# Editing a minibinder against a DUF6950 protein

An arginine projecting from a helix was the most distinctive residue of the site studied here, on a DUF6950 family protein from Hoeflea. A tryptophan lay close by, and neighbouring loops offered exposed backbone groups. The binder was a helical miniprotein of 66 residues. All structures and effects on binding described here were computed, and none was measured.

Target sequence: MSAPVNRAATVSGIVRTARAETYVYGSNDCFFLGLKVIDALNGTSHVKTYSGAYRTLKGAQRALRKRGHTSIVTLYAGLLPQIPWGRARIGDLAVVDVDGVEHVGVHGGQAWMSITESGPVTWPLHMAKAAFKV

Starting binder: MSIYEEAKKAVEKAKEEVKKNPDPEVLQKYVRIINGFIDSVPGDDETQNLIYKLKDSFVDVYYEAQ

Modelled complex:
Amino acid sequence: MSAPVNRAATVSGIVRTARAETYVYGSNDCFFLGLKVIDALNGTSHVKTYSGAYRTLKGAQRALRKRGHTSIVTLYAGLLPQIPWGRARIGDLAVVDVDGVEHVGVHGGQAWMSITESGPVTWPLHMAKAAFKV
Amino acid sequence: MSIYEEAKKAVEKAKEEVKKNPDPEVLQKYVRIINGFIDSVPGDDETQNLIYKLKDSFVDVYYEAQ
């Protein structure tokens, strides 16, 4: 199967939609932002798999442990090839630690783009603790 | 000079700079510059792929210099 014709537009649209919607753990959060990008680019159904799995940050951490992971890094390593962040392209994903909490960011060309309870954020590319090819 | 030739020149400079100082912030600086060239030719997959190859070669030099 070939990649989507306009990868950059697809990724931009997903991020823009996520940033325009209300932040909700378990449906419109940084983890689901990453899943939506994976599903759109690779034709998978990960959003469906995780739908309803949690409603809080602690619930998200429990859901991760229930699936055998203590980190988003190990979960993504089972789904995607891991790459150095310097090789990442628009639509690739990163895990970033902020104040002891892992977050997912989407490569936007100049920075990792994401959403938080406090609104839209970006992080410098070098802040990625792990990056993954989508 | 074509966008590809401009990108190639920037990559050559980027390689020299990371050899001098293989620091993640220097890598980020030049990755962002090279990504800018890719972004400047939307829909030109051939040119974008060539610039991605240039970018990958630069990133390899960075990791070899660490």

In the starting model, the binder's third helix lay along target residues P84 to R89, with two aspartates facing that arginine, R87. Its second helix met target W85, the G109–Q110 loop and the stretch from P124 to H126. Each mutant was made from, and compared with, the parent sequence, meaning the best design up to that point.

## Y63L

Relative to the parent sequence, Y63L left the predicted association essentially unaltered. Near the end of helix 3, the tyrosine had rested against target P84, and leucine kept that contact, while binder K55 gained one with target R87. An aromatic ring was apparently not required beside the proline. The edit was not retained.

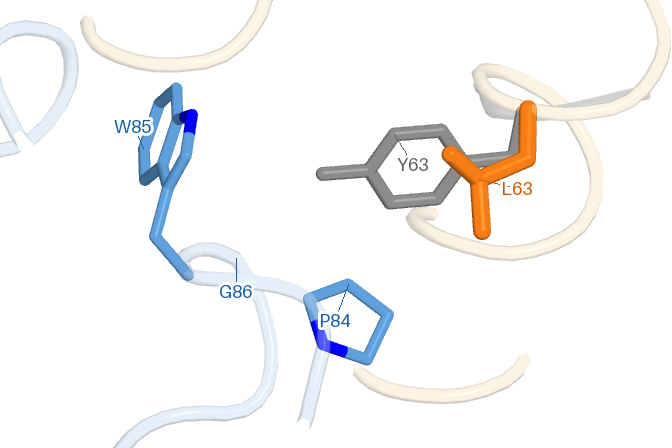
Y63L beside target P84, W85 and G86, with the old side chain in gray, the new one in orange and target residues in blue. Only one of the repeated predictions is pictured each time, with dashes for its possible hydrogen bonds; some don't hold up in repeat predictions, and the text doesn't count them.

## E25D

The change in this mutant was E25D, and it was predicted to destabilize binding. The glutamate, on helix 2, had leaned against target H126. Aspartate keeps the charge but is a methylene shorter and less suited to helices. Either difference might have mattered, but the mutant could not be placed reliably on the target.

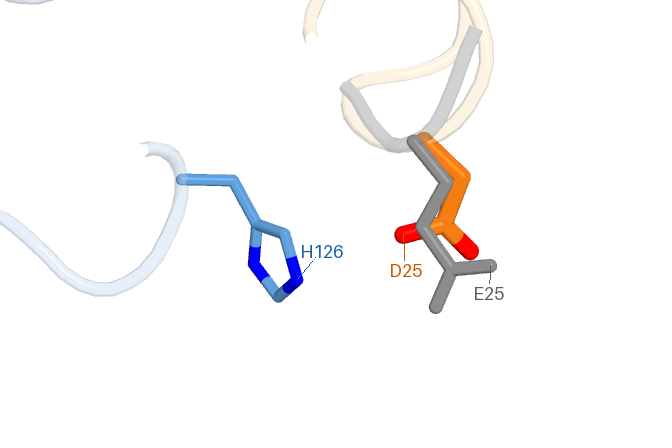
E25D near target H126.

## L27I

The binder with L27I underperformed the parent sequence in the prediction. L27, on helix 2, had made a hydrophobic contact with target W85, whereas the mutant gave no dependable model of the complex. Isoleucine is the same size but branches nearer the backbone, so shape may have mattered against the indole ring.

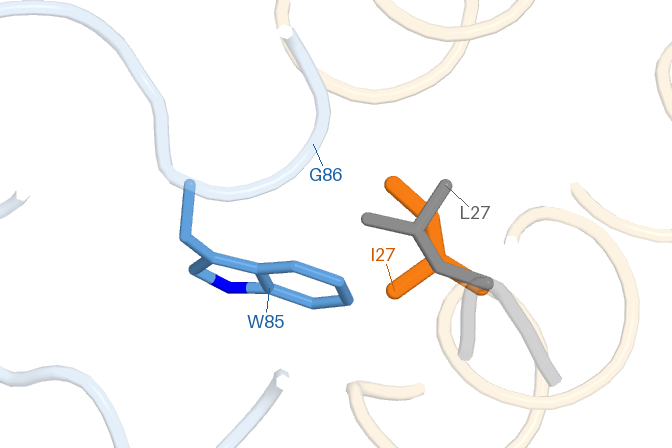
L27I near target W85 and G86.

## D56Q

Owing to D56Q, the modelled complex weakened. The aspartate on helix 3 had lain against target R87 and formed a salt bridge with it. Glutamine is both neutral and longer, so the loss could have reflected charge, geometry or both. The mutant's position on the target remained uncertain.

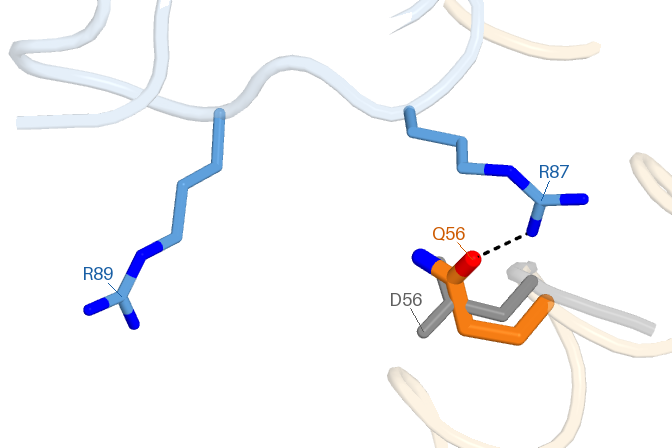
D56Q near target R87 and R89.

## N35D

With N35D, the binder was expected to grip the target less well. N35, on helix 2, had hydrogen-bonded to the backbone of target G109, and no trustworthy arrangement emerged after the edit. Aspartate has nearly the same shape but lacks the amide's donor group, which would plausibly be needed opposite a backbone carbonyl.

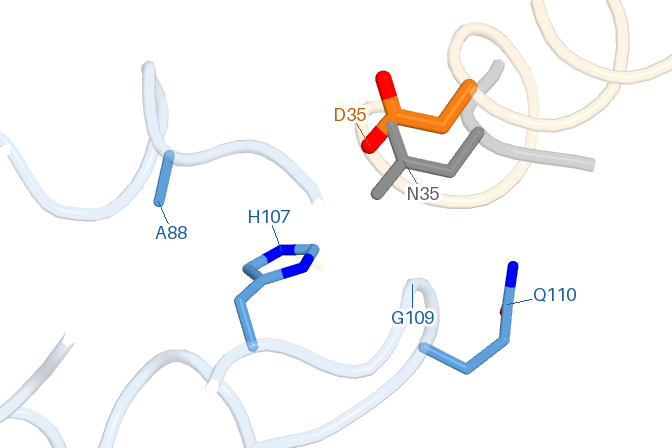
N35D among target A88, H107, G109 and Q110.

## Y63F

With Y63F, the predicted hold on the target loosened greatly. The edit removed only the hydroxyl from the ring beside target P84, yet the binder no longer settled convincingly on the site. Leucine also lacked a hydroxyl and had been tolerated, so the contacts did not explain the loss.

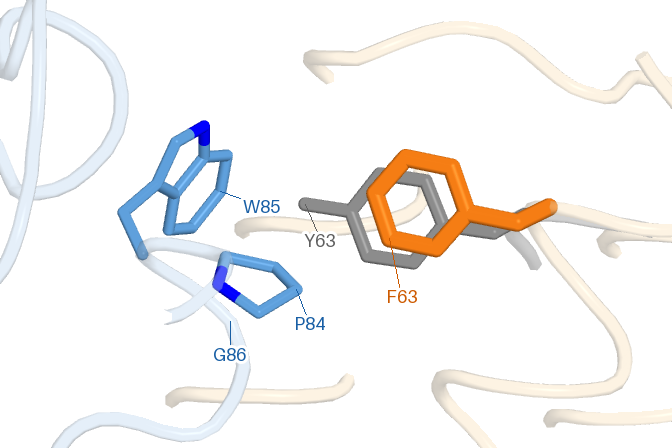
Y63F beside target P84, W85 and G86.

## Y63W

Relative to the parent sequence, Y63W sharply weakened the computed association. Again no reliable complex was obtained. The larger indole might have fitted poorly against target P84, but bulk could not account for phenylalanine, and no simple rule covered this position. The starting binder remained the parent sequence.

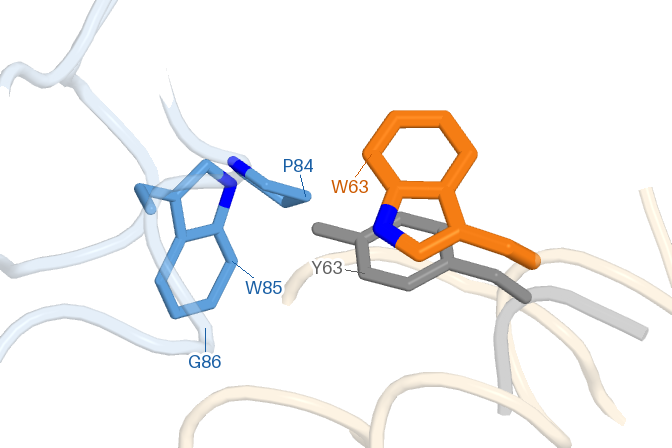
Y63W beside target P84, W85 and G86.

## D39Y

The next edit, D39Y, was predicted to be strongly stabilizing for binding. The aspartate on helix 2 had only grazed target I90 and Q110. Tyrosine lay against I90, G109 and Q110 and hydrogen-bonded to the G109 backbone, although binder R32 lost a hydrogen bond to target Q110.

A ring with a polar tip is a reasonable partner for a nonpolar side chain next to exposed backbone. This mutant alone, however, could not separate the benefit of adding tyrosine from that of removing aspartate. D39Y was carried forward into the parent sequence.

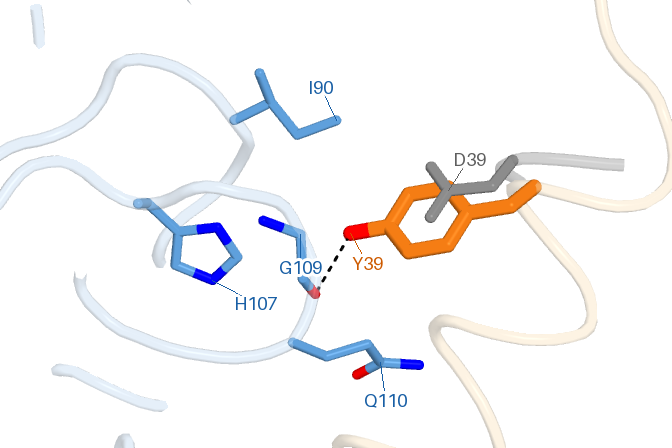
D39Y among target I90, H107, G109 and Q110.

## K55R

The binder with K55R was predicted to outbind the parent sequence. On helix 3, lysine had hydrogen-bonded to the backbone of target A88. Arginine kept that bond, added others to the backbone of G86 and R87, and rested against R87 itself.

A guanidinium group can donate hydrogen bonds across a wider span than a lysine amine, which probably suited this run of backbone carbonyls. The gain came despite the like charge of target R89 nearby. K55R joined D39Y in the parent sequence.

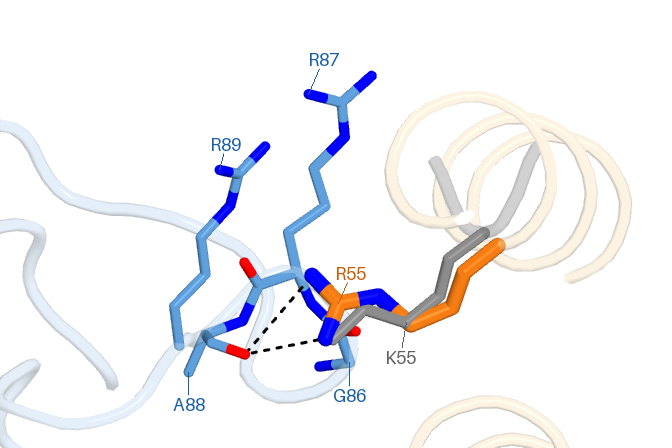
K55R alongside target G86, R87, A88 and R89.

## A65Q

After A65Q, the modelled complex stayed much as before. Neither alanine nor glutamine made a persistent target contact from this position at the end of helix 3, so the added amide had no evident partner. The edit was not kept.

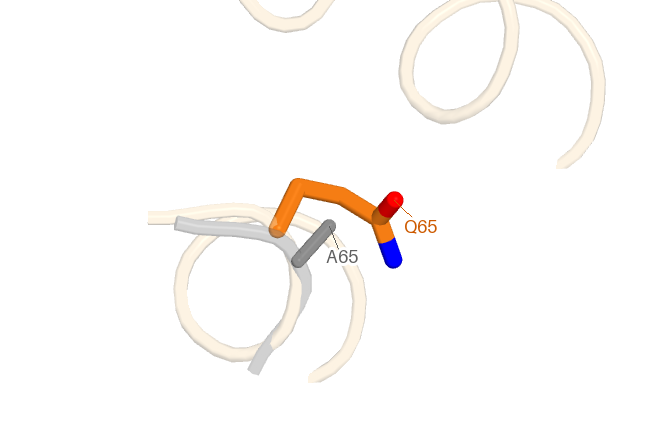
A65Q, with no target residue close enough to be drawn.

## Y39F

With Y39F, the binder was expected to grip the target about as well as before. Phenylalanine preserved the contacts with target I90, G109 and Q110 but gave up the hydrogen bond to the G109 backbone. That bond therefore seemed to contribute little, and tyrosine stayed in the parent sequence.

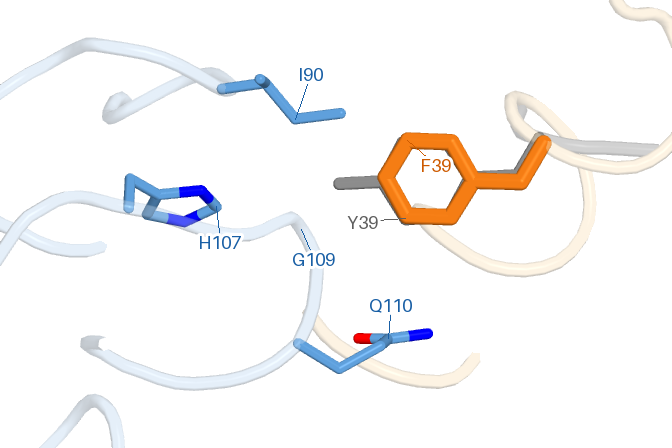
Y39F among target I90, H107, G109 and Q110.

## Q28Y

With Q28Y, the predicted hold on the target was essentially unchanged. The glutamine on helix 2 had touched target W85, P124, L125 and H126 and hydrogen-bonded to the backbone of the last two. Tyrosine still met W85, P124 and H126, but lost L125 and the hydrogen bonds.

Elsewhere, binder E25 left target H126, and binder R32 lost part of its contact with target Q110. In exchange, binder V31 reached target W85 and G86, and binder D56 formed a salt bridge with target R89. Gains and losses apparently balanced, and the edit was not adopted.

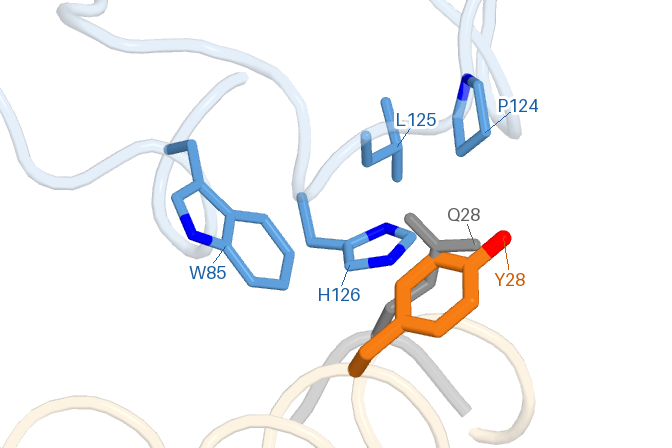
Q28Y among target W85, P124, L125 and H126.

## Y39E

Relative to the parent sequence, Y39E did not appreciably alter the computed association. Glutamate only brushed target G108, G109 and Q110, while binder R32 recovered its hydrogen bond to Q110. The ring thus appeared dispensable, and negative charge alone could not explain why the original aspartate had fared poorly. The parent sequence kept Y39.

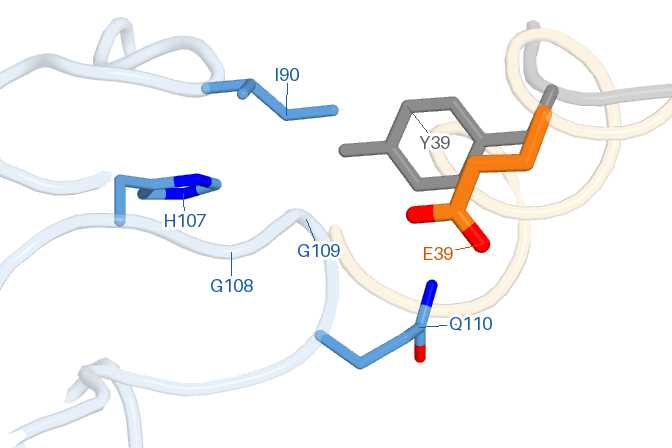
Y39E among target I90, H107, G108, G109 and Q110.

## R32W

This mutant carried R32W, and the predicted verdict was neutral for binding. Tryptophan on helix 2 kept the contact with target Q110 and the hydrogen bond made by the binder's own backbone, but lost the arginine's bond to the Q110 backbone.

Binder E25 parted from target H126, and binder Q28 lost its contact with target P124 and its bond to L125. As with Q28Y, binder V31 gained target W85 and G86, and binder D56 paired with target R89, which may have compensated. The edit was set aside.

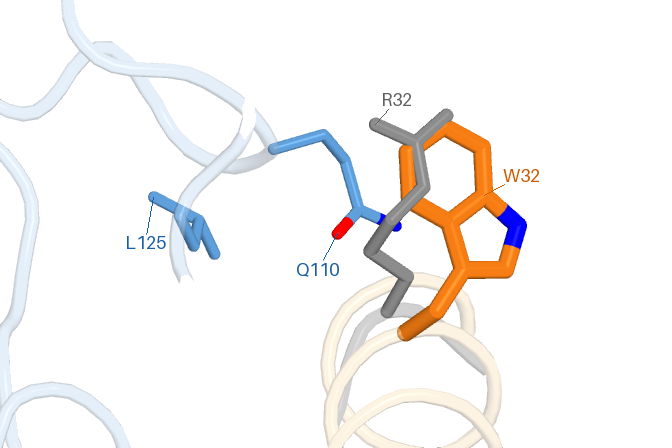
R32W near target Q110 and L125.

## D56E

The binder with D56E fell short of the parent sequence in predicted binding. Glutamate retained both the contact and the salt bridge with target R87, but binder Y39 lost touch with target Q110. Charge was evidently not enough. Glutamate and glutamine are both longer than aspartate and both fared worse, which suggested that the short side chain fitted this position better.

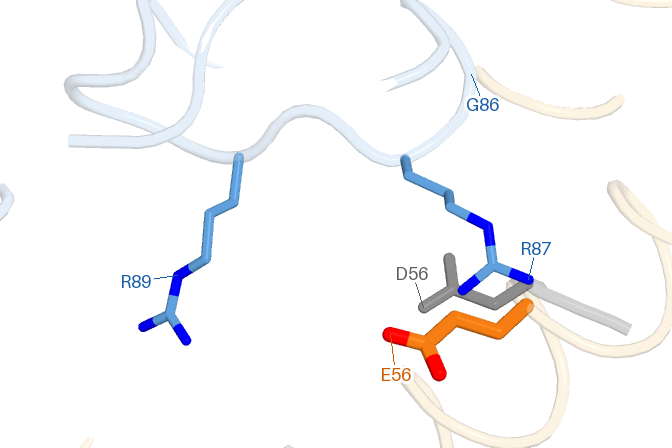
D56E near target G86, R87 and R89.

## D60S

Following D60S, the modelled complex held about as firmly as before. On helix 3, serine replaced the aspartate's salt bridge to target R87 with a hydrogen bond, and binder D56 also lost its bridge to R87. This tolerance suggested that ion pairing with R87 mattered less than the starting model implied. The edit was not carried forward.

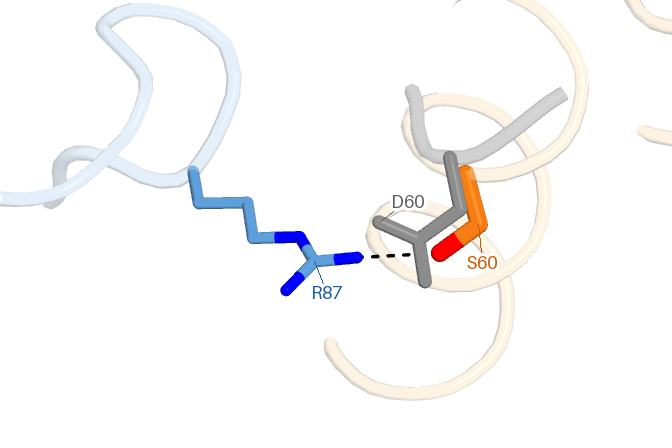
D60S facing target R87.

## Y52W

With Y52W, the binder was predicted to grip the target worse. Both rings lay against target R89 from helix 3, as aromatic groups often do with arginine. In the mutant, however, binder Y39 lost its hydrogen bond to target G109 and its contact with Q110. The larger ring may have shifted the binder, although those losses alone were a doubtful explanation, since Y39E had tolerated similar ones.

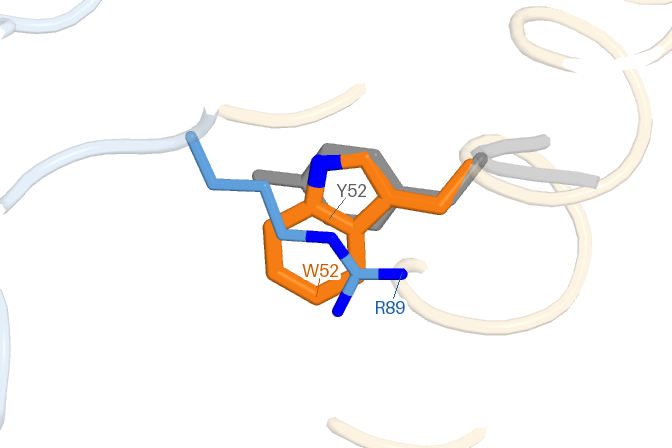
Y52W against target R89.

## V59D

With V59D, the computed hold on the target loosened greatly. The valine on helix 3 had sat against target G86 and R87, and the mutant yielded no credible bound arrangement. Glycine leaves the backbone open to close approach, and a carboxylate pressed there would probably shed water at a cost that the nearby arginine could not repay.

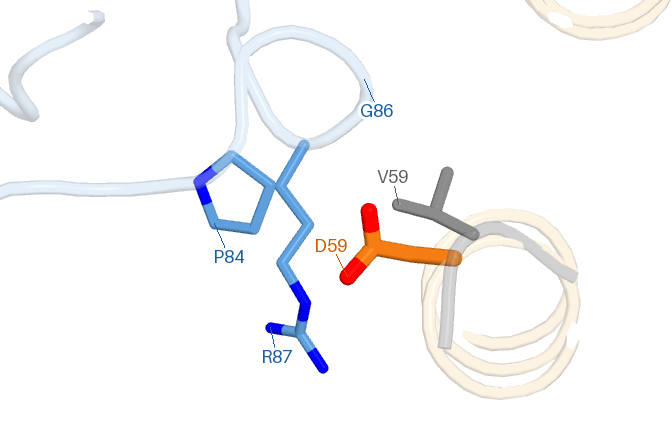
V59D, laid onto the earlier design's pose, near target P84, G86 and R87.

## Y39A

Relative to the parent sequence, Y39A left the predicted association about the same. Alanine made no lasting target contact, and binder R32 again recovered its hydrogen bond to target Q110. With phenylalanine, glutamate and alanine all matching tyrosine, the large gain from D39Y may have come mainly from removing aspartate, perhaps because of its low helix propensity. These later comparisons all included R55, which could also have masked the ring's contribution. Y39 was retained.

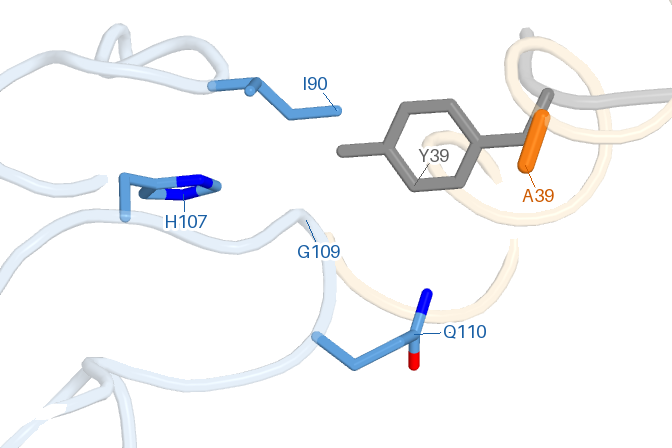
Y39A among target I90, H107, G109 and Q110.

## The final binder, with D39Y and K55R

The best design carried D39Y and K55R. It was predicted to bind far better than the starting binder, and its interface was modelled with confidence.

Final binder: MSIYEEAKKAVEKAKEEVKKNPDPEVLQKYVRIINGFIYSVPGDDETQNLIYKLRDSFVDVYYEAQ

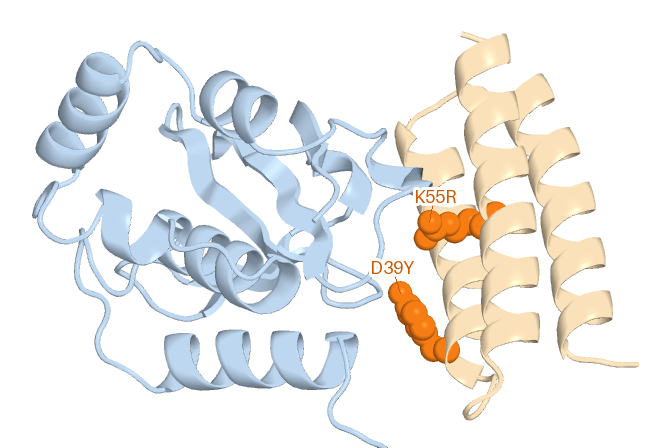
The whole final complex, with the target in pale blue, the binder in pale orange and the side chains changed by D39Y and K55R as orange spheres.

## What the predictions favored at this site

Along binder helix 3, the predictions favored arginine at 55 to engage the backbone of target G86 to A88, a short aspartate at 56 beside target R87, and nonpolar valine rather than aspartate at 59. Tyrosine was preferred to tryptophan at 52, against target R89. Position 63, beside target P84, accepted tyrosine or leucine but, for unclear reasons, neither phenylalanine nor tryptophan.

Along binder helix 2, they favored glutamate at 25 against target H126, leucine at 27 against target W85, and the asparagine amide at 35 opposite the backbone of target G109. Position 39 accepted every residue tried in place of the original aspartate. Binder positions 28 and 32 tolerated the aromatic replacements tested, 60 tolerated serine, and 65 lay outside the interface.

The choices to avoid, on these predictions, were aspartate at binder positions 25, 35, 39 and 59, isoleucine at 27, a longer side chain at 56, tryptophan at 52, and phenylalanine or tryptophan at 63. Several of these looked conservative, so the site appeared to favor particular side-chain shapes and access to its backbone over a simple match of charge.